Side chains at a nanobody interface with a nucleotidyltransferase domain

The target was a protein containing a polymerase beta nucleotidyltransferase domain, from an unclassified member of the Planctomycetota. The sequence used may cover only one domain.

Target sequence: MEKNNYLCNYDFSQYSQLIAVYLFGSRAAGKERPDTDIDIALIVDDDFSFIQNYDLPLVISSKLESITECKVDVVLFHKMDPLLQTEIRTKGKLIFVSDKEKLKKIFFKAGREFEDYLKLHKYYIRALKKRYIVHG

Starting nanobody sequence: QVQLQESGGGLVQAGGSLRLSCAASGSTSSIRSMGWYRQAPGKLRELVAAIFSSGRLDYADSVKGRFTISRDNAKNTVYLQMNSLKAEDTAVYYCNAATLTGYIFRSYWGQGTQVTVSS

A model of the two together, with the target as the first chain:
């Protein structure tokens, strides 16, 4: 809980491209120990250039570890697979938001992509079962 | 995944110079920035200087013009040249490396090296 307070007090607003920050994993679920890793998802504007702006997640990672003294994993929401994106959207804890309307649009798009992922995943699992049942 | 080893700390008189070194080993191809933080007794750890794979350099305002960070990519080693040292520079200096593996950004720290500036 004390480490989560440091996260909430960190000034994320200094990063103009940052739309929102989510805590996820065991700390978002309230299952952490004092030394538990901190998992942070960054949500950035649609025009964010990951090649030109990789410095931002690096800076955030080091700064947060310097103040929390815990291991901090920082991820870019937009680069994650749909399953992890959905975990963040449904079970994550919001710790910063700069633009709620943009966040809603980003999450709506991620939800549609997750539905497409589920259709493809079901097809793949069916194909695997068909292959193994027929041959084995 | 990344181990960092600092060297070069010690006792020096005000106005003097020291050069810190930090060698990285392990999964060094994932490193995207390296730098130095410091922590004085009773204070929070603060950034001193950082060098990014993009070529960008960051310095704390308190050390601009006196400290210079540089990197030897062939040796995976970062250096901090500290000139015109002041008593307020007394601290434990920690090497930092930030990595990107897949889509996960992490950072790693050395064990620290003491710098003591006497008058």
């Amino acid at each position: 809980m004390e480490k989560n307070n440091y996260l909430c007090n960190y000034d994320f607003s200094q990063y103009s491209q940052l739309i929102a920050v989510y805590l996820f994993g065991s700390r978002a679920a309230g299952k952490e120990r004092p030394d538990t890793d901190i998992d942070i998802a960054l949500i950035v504007d649609d025009d964010f250039s990951f090649i030109q702006n990789y410095d931002l997640p690096l800076v955030i990672s080091s700064k947060l570890e310097s103040i929390t003294e815990c291991k901090v994993d920082v991820v870019l929401f937009h680069k994650m697979d749909p399953l992890l994106q959905t975990e963040i959207r449904t079970k994550g804890k919001l710790i910063f938001v700069s633009d709620k309307e943009k966040l809603k649009k980003i999450f709506f798009k991620a939800g549609r992509e997750f539905e497409d992922y589920l259709k493809l995943h079901k097809y793949y699992i069916r194909a695997l079962k068909k292959r193994y049942i027929v041959h084995g | 995944q990344v181990q960092l080893q600092e060297s070069g700390g010690g006792l020096v008189q005000a106005g003097g110079s020291l050069r810190l070194s930090c060698a990285a080993s392990g999964s060094t191809s994932s490193i995207r920035s390296m730098g130095w933080y410091r922590q004085a007794p009773g204070k929070l750890r603060e950034l001193v200087a950082a060098i990014f794979s993009s070529g960008r350099l960051d310095y704390a305002d308190s050390v601009k013009g006196r400290f210079t960070i540089s990197r030897d990519n062939a040796k995976n080693t970062v250096y901090l040249q500290m000139n015109s040292l002041k008593a307020e520079d007394t601290a434990v200096y920690y090497c930092n490396a930030a990595t990107l593996t897949g889509y996960i950004f992490r950072s790693y720290w050395g064990q620290g090296t003491q710098v003591t500036v006497s008058s």

The site combined a helical face, running from the target's Tyr54 to Ser66, with a strand from Val72 to Leu76. The binder's CDR3 reached both, while CDR1, CDR2 and several framework residues met the helical face. Residues are numbered sequentially along each chain, without an antibody numbering scheme.

All structures and changes in binding came from computation, not measurement. Each candidate carried one replacement in the binder and was compared with the current lead, initially the starting nanobody.

1. Predicted affinity for the target after Thr99→Ser was about the same. This CDR3 residue only grazed the target's Leu58, with or without its methyl group, so there was probably little to gain or lose. The starting design remained the current lead.

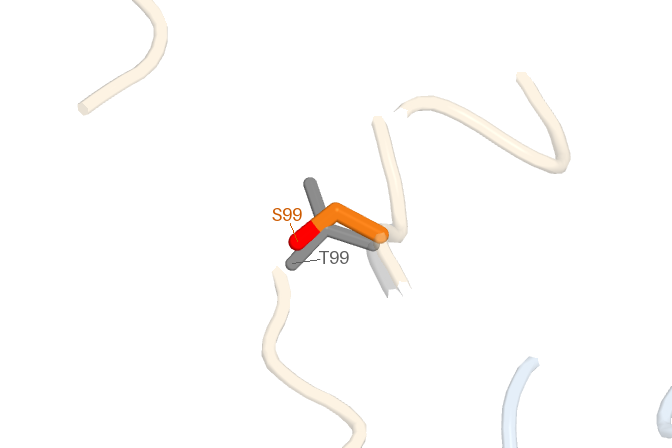
Thr99→Ser, with no target residue near enough to draw; close-ups show the old side chain in gray, the new in orange and target residues in blue. Each close-up shows one of several predicted models, with close polar atoms joined by dashes; the text counts only contacts that most of the models share.

2. Ser107→Asn weakened predicted binding. In CDR3, serine had touched the target's Ser62 and hydrogen-bonded to Glu65 and, through backbone, to Ser61. Asparagine bonded to and rested against Ser61 and added a backbone bond to Lys71, but gave up Ser62 and Glu65. The binder's Ala98 also left target Leu58, and its Trp109 left Ser66, suggesting that the larger side chain disturbed the surrounding fit.

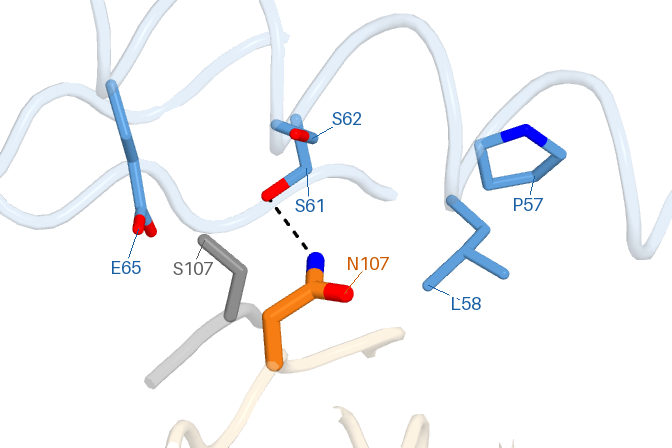
Ser107→Asn beside target Pro57, Leu58, Ser61, Ser62 and Glu65.

3. When Ala98→Gln was examined, predicted binding was greatly diminished. Alanine in CDR3 had lain against the target's Leu58, whereas the glutamine variant yielded no reliable model of the complex. A long polar side chain was probably hard to accommodate where a methyl group had met a hydrophobic surface.

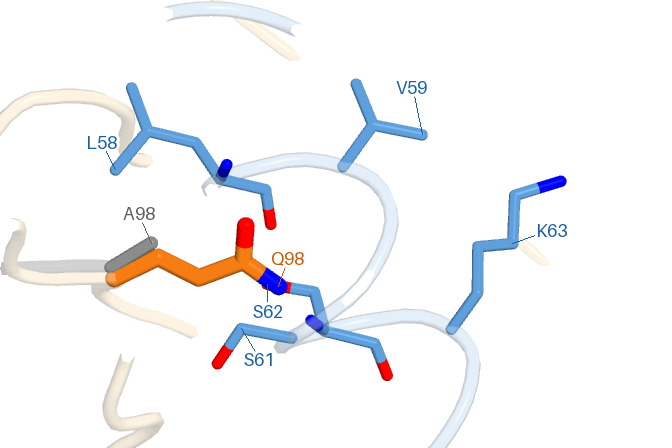
Ala98→Gln overlaid on the earlier pose, near target Leu58, Val59, Ser61 and Ser62.

4. Carrying Phe52→Arg, the binder was predicted to bind far worse than the current lead. The CDR2 phenylalanine had covered the target's Asp55, Leu58 and Val59; with arginine, the binder could not be placed with confidence. Although arginine could in principle pair with Asp55, its charge presumably suited the two hydrophobic residues poorly.

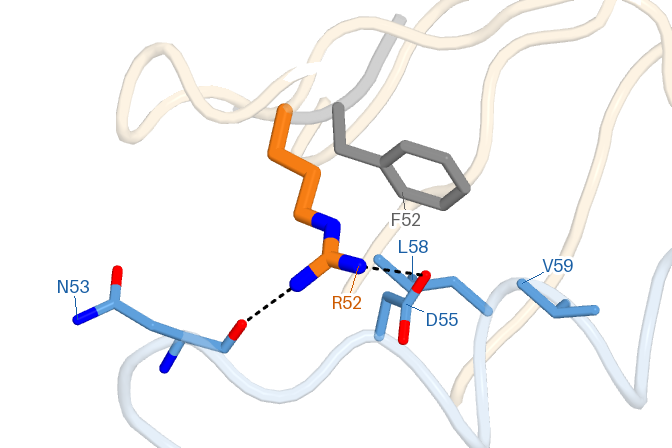
Phe52→Arg near target Asn53, Asp55, Leu58 and Val59.

5. Computed affinity after Phe105→Trp was sharply reduced. This CDR3 phenylalanine had nestled among the target's Tyr54, Pro57, Leu58, Val74 and Leu76, while its backbone hydrogen-bonded to that of Val74. Tryptophan gave no dependable complex. Since it kept the aromatic character, the likely problem was the size or shape of its double ring in the space between helix and strand.

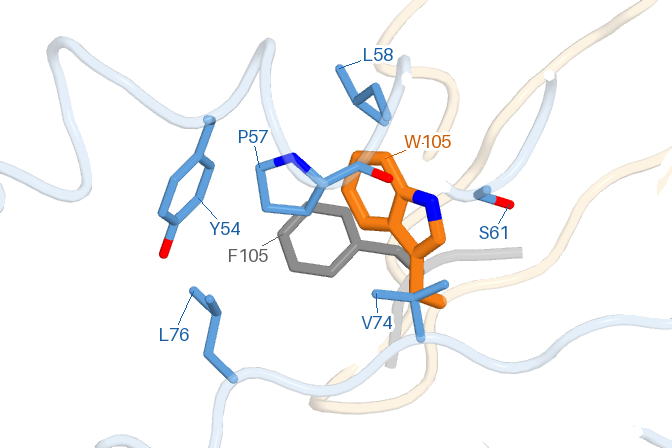
Phe105→Trp overlaid on the earlier pose, among target Tyr54, Pro57, Leu58, Val74 and Leu76.

6. Arg106→Trp greatly weakened modelled binding. The CDR3 arginine had lain against the target's Asp73 and formed a salt bridge with it. The variant's binding position was uncertain, but a neutral ring cannot make that ion pair, which plausibly accounted for the loss.

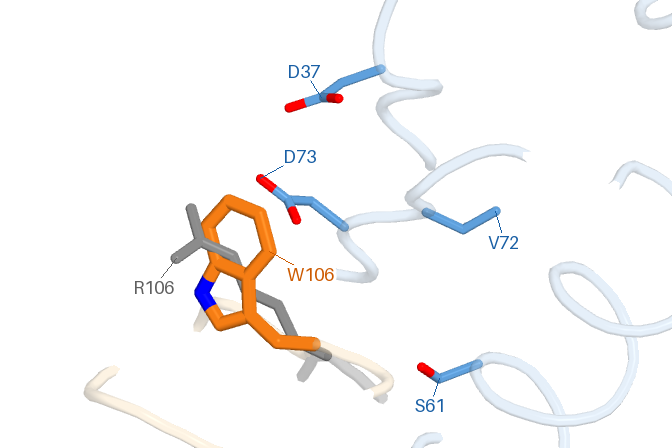
Arg106→Trp overlaid on the earlier pose, near target Asp37, Ser61, Val72 and Asp73.

7. Next came Arg32→Lys, and predicted binding was diminished by it. Arginine in CDR1 had rested on the target's Leu58; lysine kept that contact and also reached Tyr54. Elsewhere, however, the binder's Ser107 lost its contact with target Ser62 and its hydrogen bond to Glu65. Keeping the positive charge was apparently not enough to preserve the fit.

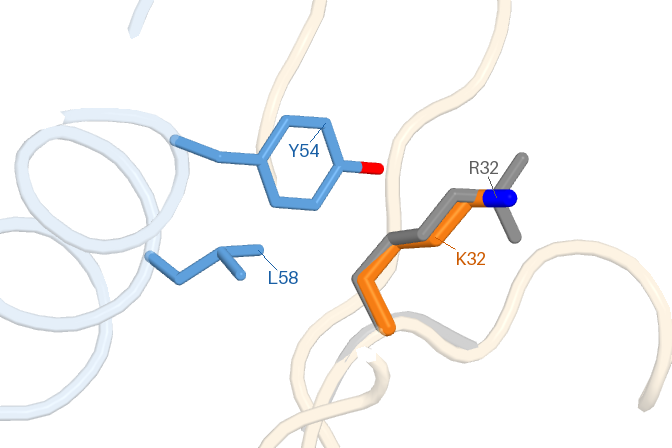
Arg32→Lys beside target Tyr54 and Leu58.

8. With Ser107→Thr, the binder was expected to bind worse than the current lead. Threonine hydrogen-bonded to the target's Ser61 and Ser62 and made a backbone bond to Lys71, but lacked serine's bond to Glu65. The new bonds brought no net benefit, perhaps because a branched side chain was awkward so close to the helix.

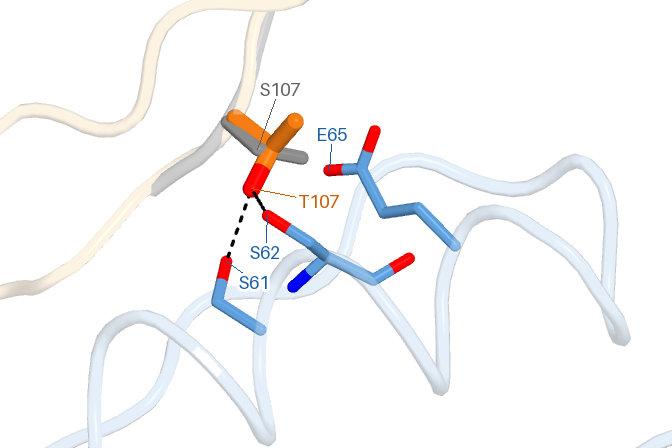
Ser107→Thr beside target Ser61, Ser62 and Glu65.

9. Predicted affinity after Ser107→Ala was improved. Alanine gave up the hydrogen bonds to the target's Ser61 and Glu65, sat against Ser62 and Glu65, and made a backbone bond to Lys71. Asparagine and threonine had made that bond too, so it could not alone explain the gain. More likely, a methyl group fitted closely without the cost of stripping water from a polar group. This candidate became the current lead, and Ala107 was carried forward.

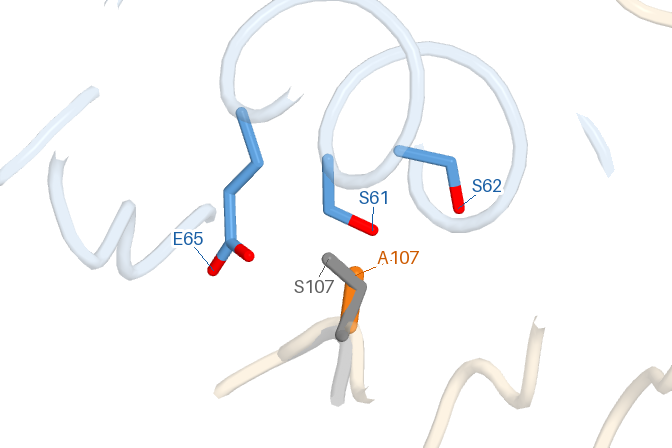
Ser107→Ala beside target Ser61, Ser62 and Glu65.

10. Arg32→Gly weakened computed binding. Where arginine had leaned on the target's Leu58, glycine scarcely reached it. Lost packing may have contributed, although lysine had kept that contact and also fallen short. Arg32 stayed.

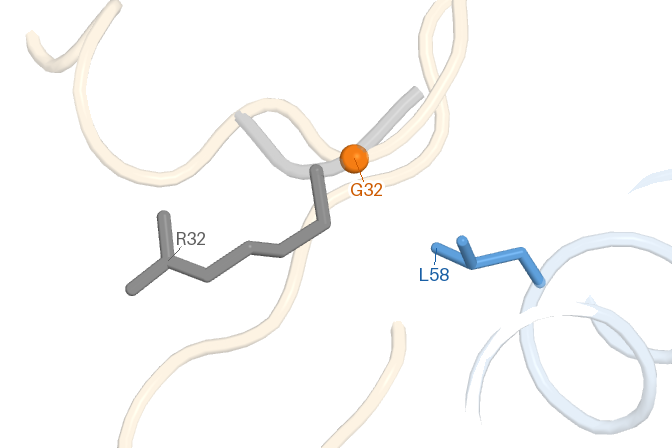
Arg32→Gly beside target Leu58.

11. When Phe52→Ile was tested, modelled binding was greatly diminished. Isoleucine still met the target's Asp55 but no longer covered Leu58 or Val59. Together with the arginine result, this suggested that the position needed the reach and flat face of a ring as well as hydrophobic character.

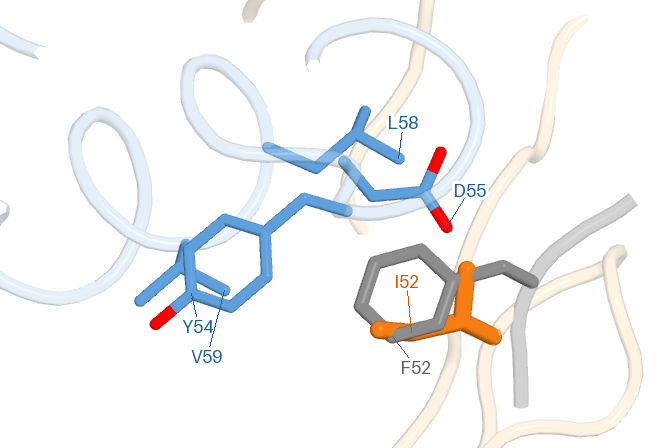
Phe52→Ile near target Tyr54, Asp55, Leu58 and Val59.

12. Carrying Arg106→Pro, the binder was predicted to bind much worse than the current lead, and no trustworthy complex emerged. Like tryptophan, proline could not supply the salt bridge to the target's Asp73. Its constrained backbone may also have distorted the loop beside the binder's Phe105, which bonded to the target strand.

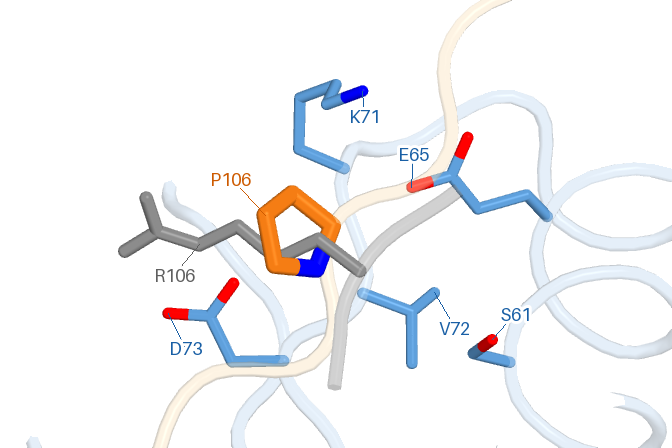
Arg106→Pro overlaid on the earlier pose, near target Glu65, Lys71, Val72 and Asp73.

13. Expected affinity after Ala107→Trp was greatly reduced. Alanine had fitted against the target's Ser62 and Glu65, but the tryptophan variant had no convincing bound arrangement. A position that had disfavored even threonine and asparagine probably had no room for an indole ring.

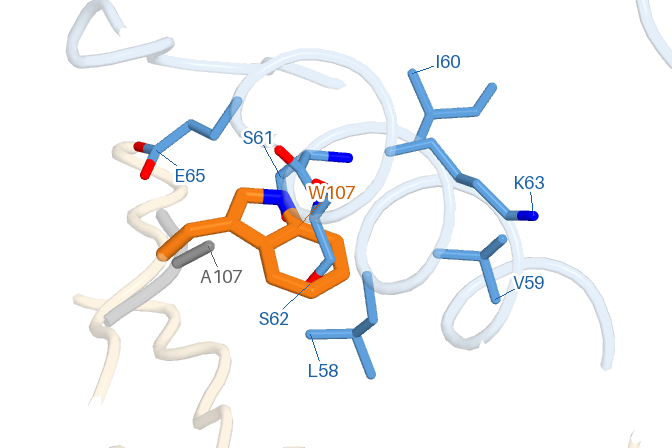
Ala107→Trp overlaid on the earlier pose, near target Leu58, Ser61, Ser62 and Glu65.

14. Arg32→Asn severely weakened predicted binding, leaving the binder's placement uncertain. A short polar amide seemed a poor substitute for arginine against the target's Leu58. Length alone could not be the reason, because glycine had been less damaging, and the contacts did not explain that difference.

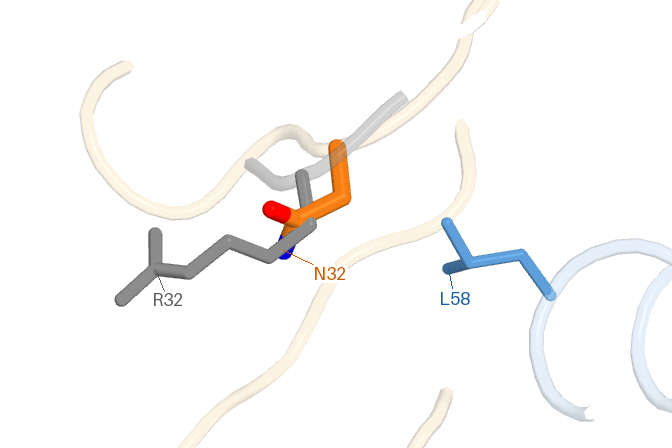
Arg32→Asn near target Leu58.

15. Arg106→Glu was examined next, and computed binding was greatly diminished by it. No reliable complex was obtained. Glutamate would have put a negative charge where arginine had paired with the target's Asp73, probably adding repulsion. All three replacements here had removed the positive charge, making the salt bridge the simplest common explanation.

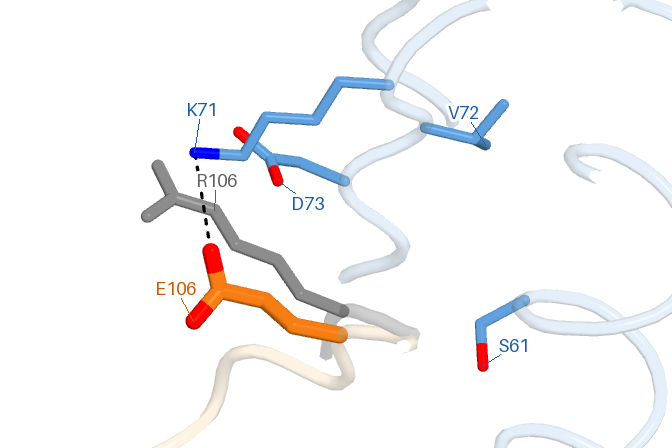
Arg106→Glu near target Ser61, Lys71, Val72 and Asp73.

16. With Ala107→Gly, the binder was expected to bind far worse than the current lead. Glycine only brushed the target's Ser61, Ser62 and Glu65. The binder's Tyr37 lost contact with target Ser62, and its Trp109 lost the hydrogen bond to Glu65; a new salt bridge from binder Arg106 to target Asp37 did not compensate. Alanine's methyl group had apparently filled useful space, and glycine may also have loosened the backbone.

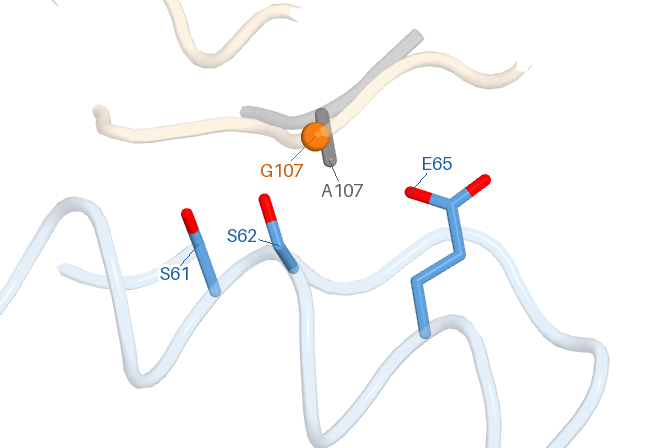
Ala107→Gly beside target Ser61, Ser62 and Glu65.

17. Modelled affinity after Ala107→Phe was sharply reduced. As with tryptophan, no confident model replaced alanine's close fit against the target's Ser62 and Glu65. Across all the variants, this position appeared to need a side chain, but only a very small one.

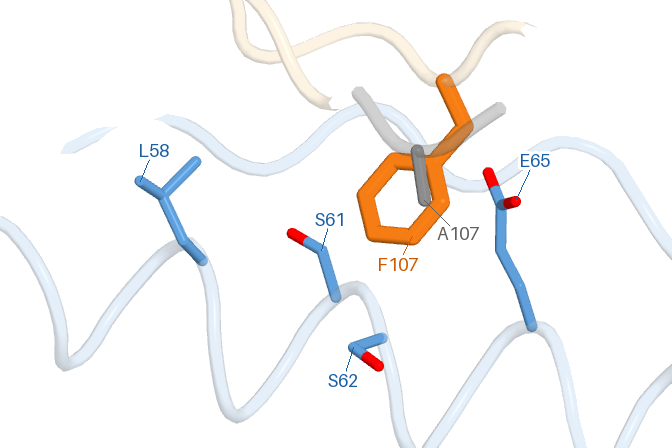
Ala107→Phe near target Leu58, Ser61, Ser62 and Glu65.

18. Tyr103→Glu strengthened predicted binding. The CDR3 tyrosine had rested on the target's Val75, Met80 and Leu84, whereas glutamate made only glancing contact with Val74, Val75 and Lys79. Attraction to the positive Lys79 may have helped, but no salt bridge was seen, and the contacts did not account for the gain. This candidate became the current lead.

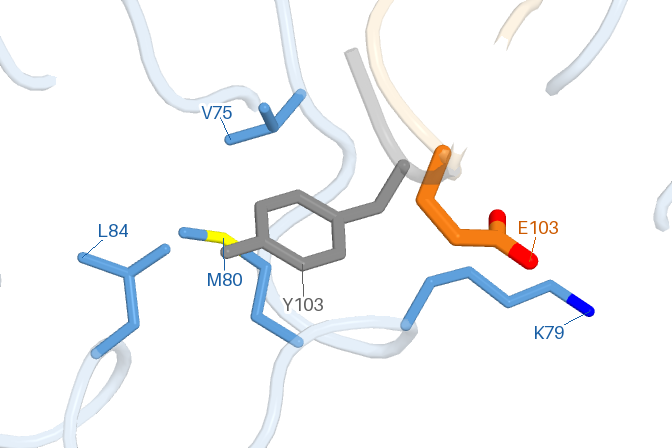
Tyr103→Glu near target Val75, Lys79, Met80 and Leu84.

The best design overall carried Tyr103→Glu + Ser107→Ala. It was predicted to bind far better than the starting nanobody, with a confidently modelled interface.

Final nanobody sequence: QVQLQESGGGLVQAGGSLRLSCAASGSTSSIRSMGWYRQAPGKLRELVAAIFSSGRLDYADSVKGRFTISRDNAKNTVYLQMNSLKAEDTAVYYCNAATLTGEIFRAYWGQGTQVTVSS

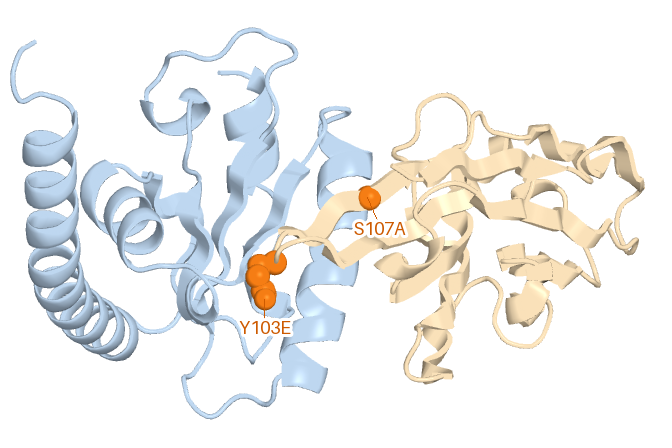
The final complex, with the target in pale blue, the binder in pale orange and the changed side chains, Glu103 and Ala107, as orange spheres.

For this target, the predictions favored two phenylalanines in the binder: Phe105 between the target's helix and strand, and Phe52 over Asp55, Leu58 and Val59. They also favored two arginines. Binder Arg106 paired with target Asp73, while binder Arg32 rested on Leu58 and, in the final model, hydrogen-bonded to Tyr54. Alanine was preferred at binder positions 98 and 107, close against the helix. Position 99 accepted serine or threonine, and position 103 did better with glutamate than with tyrosine despite making less contact.

Other contacts persisted but were never varied. These included the binder's Arg56 paired with target Asp55, its Asn96 bonded to Ser62, and its framework residues Tyr37, Arg45 and Trp109 along the helix from Ser62 to Ser66.

The predictions argued against enlarging the side chain at binder positions 98, 105 or 107, removing it at 107, losing the ring at 52, or exchanging the arginines at 32 and 106. Within this series, they favored a close fit in size and well-matched charges over simply adding hydrogen bonds or bulk.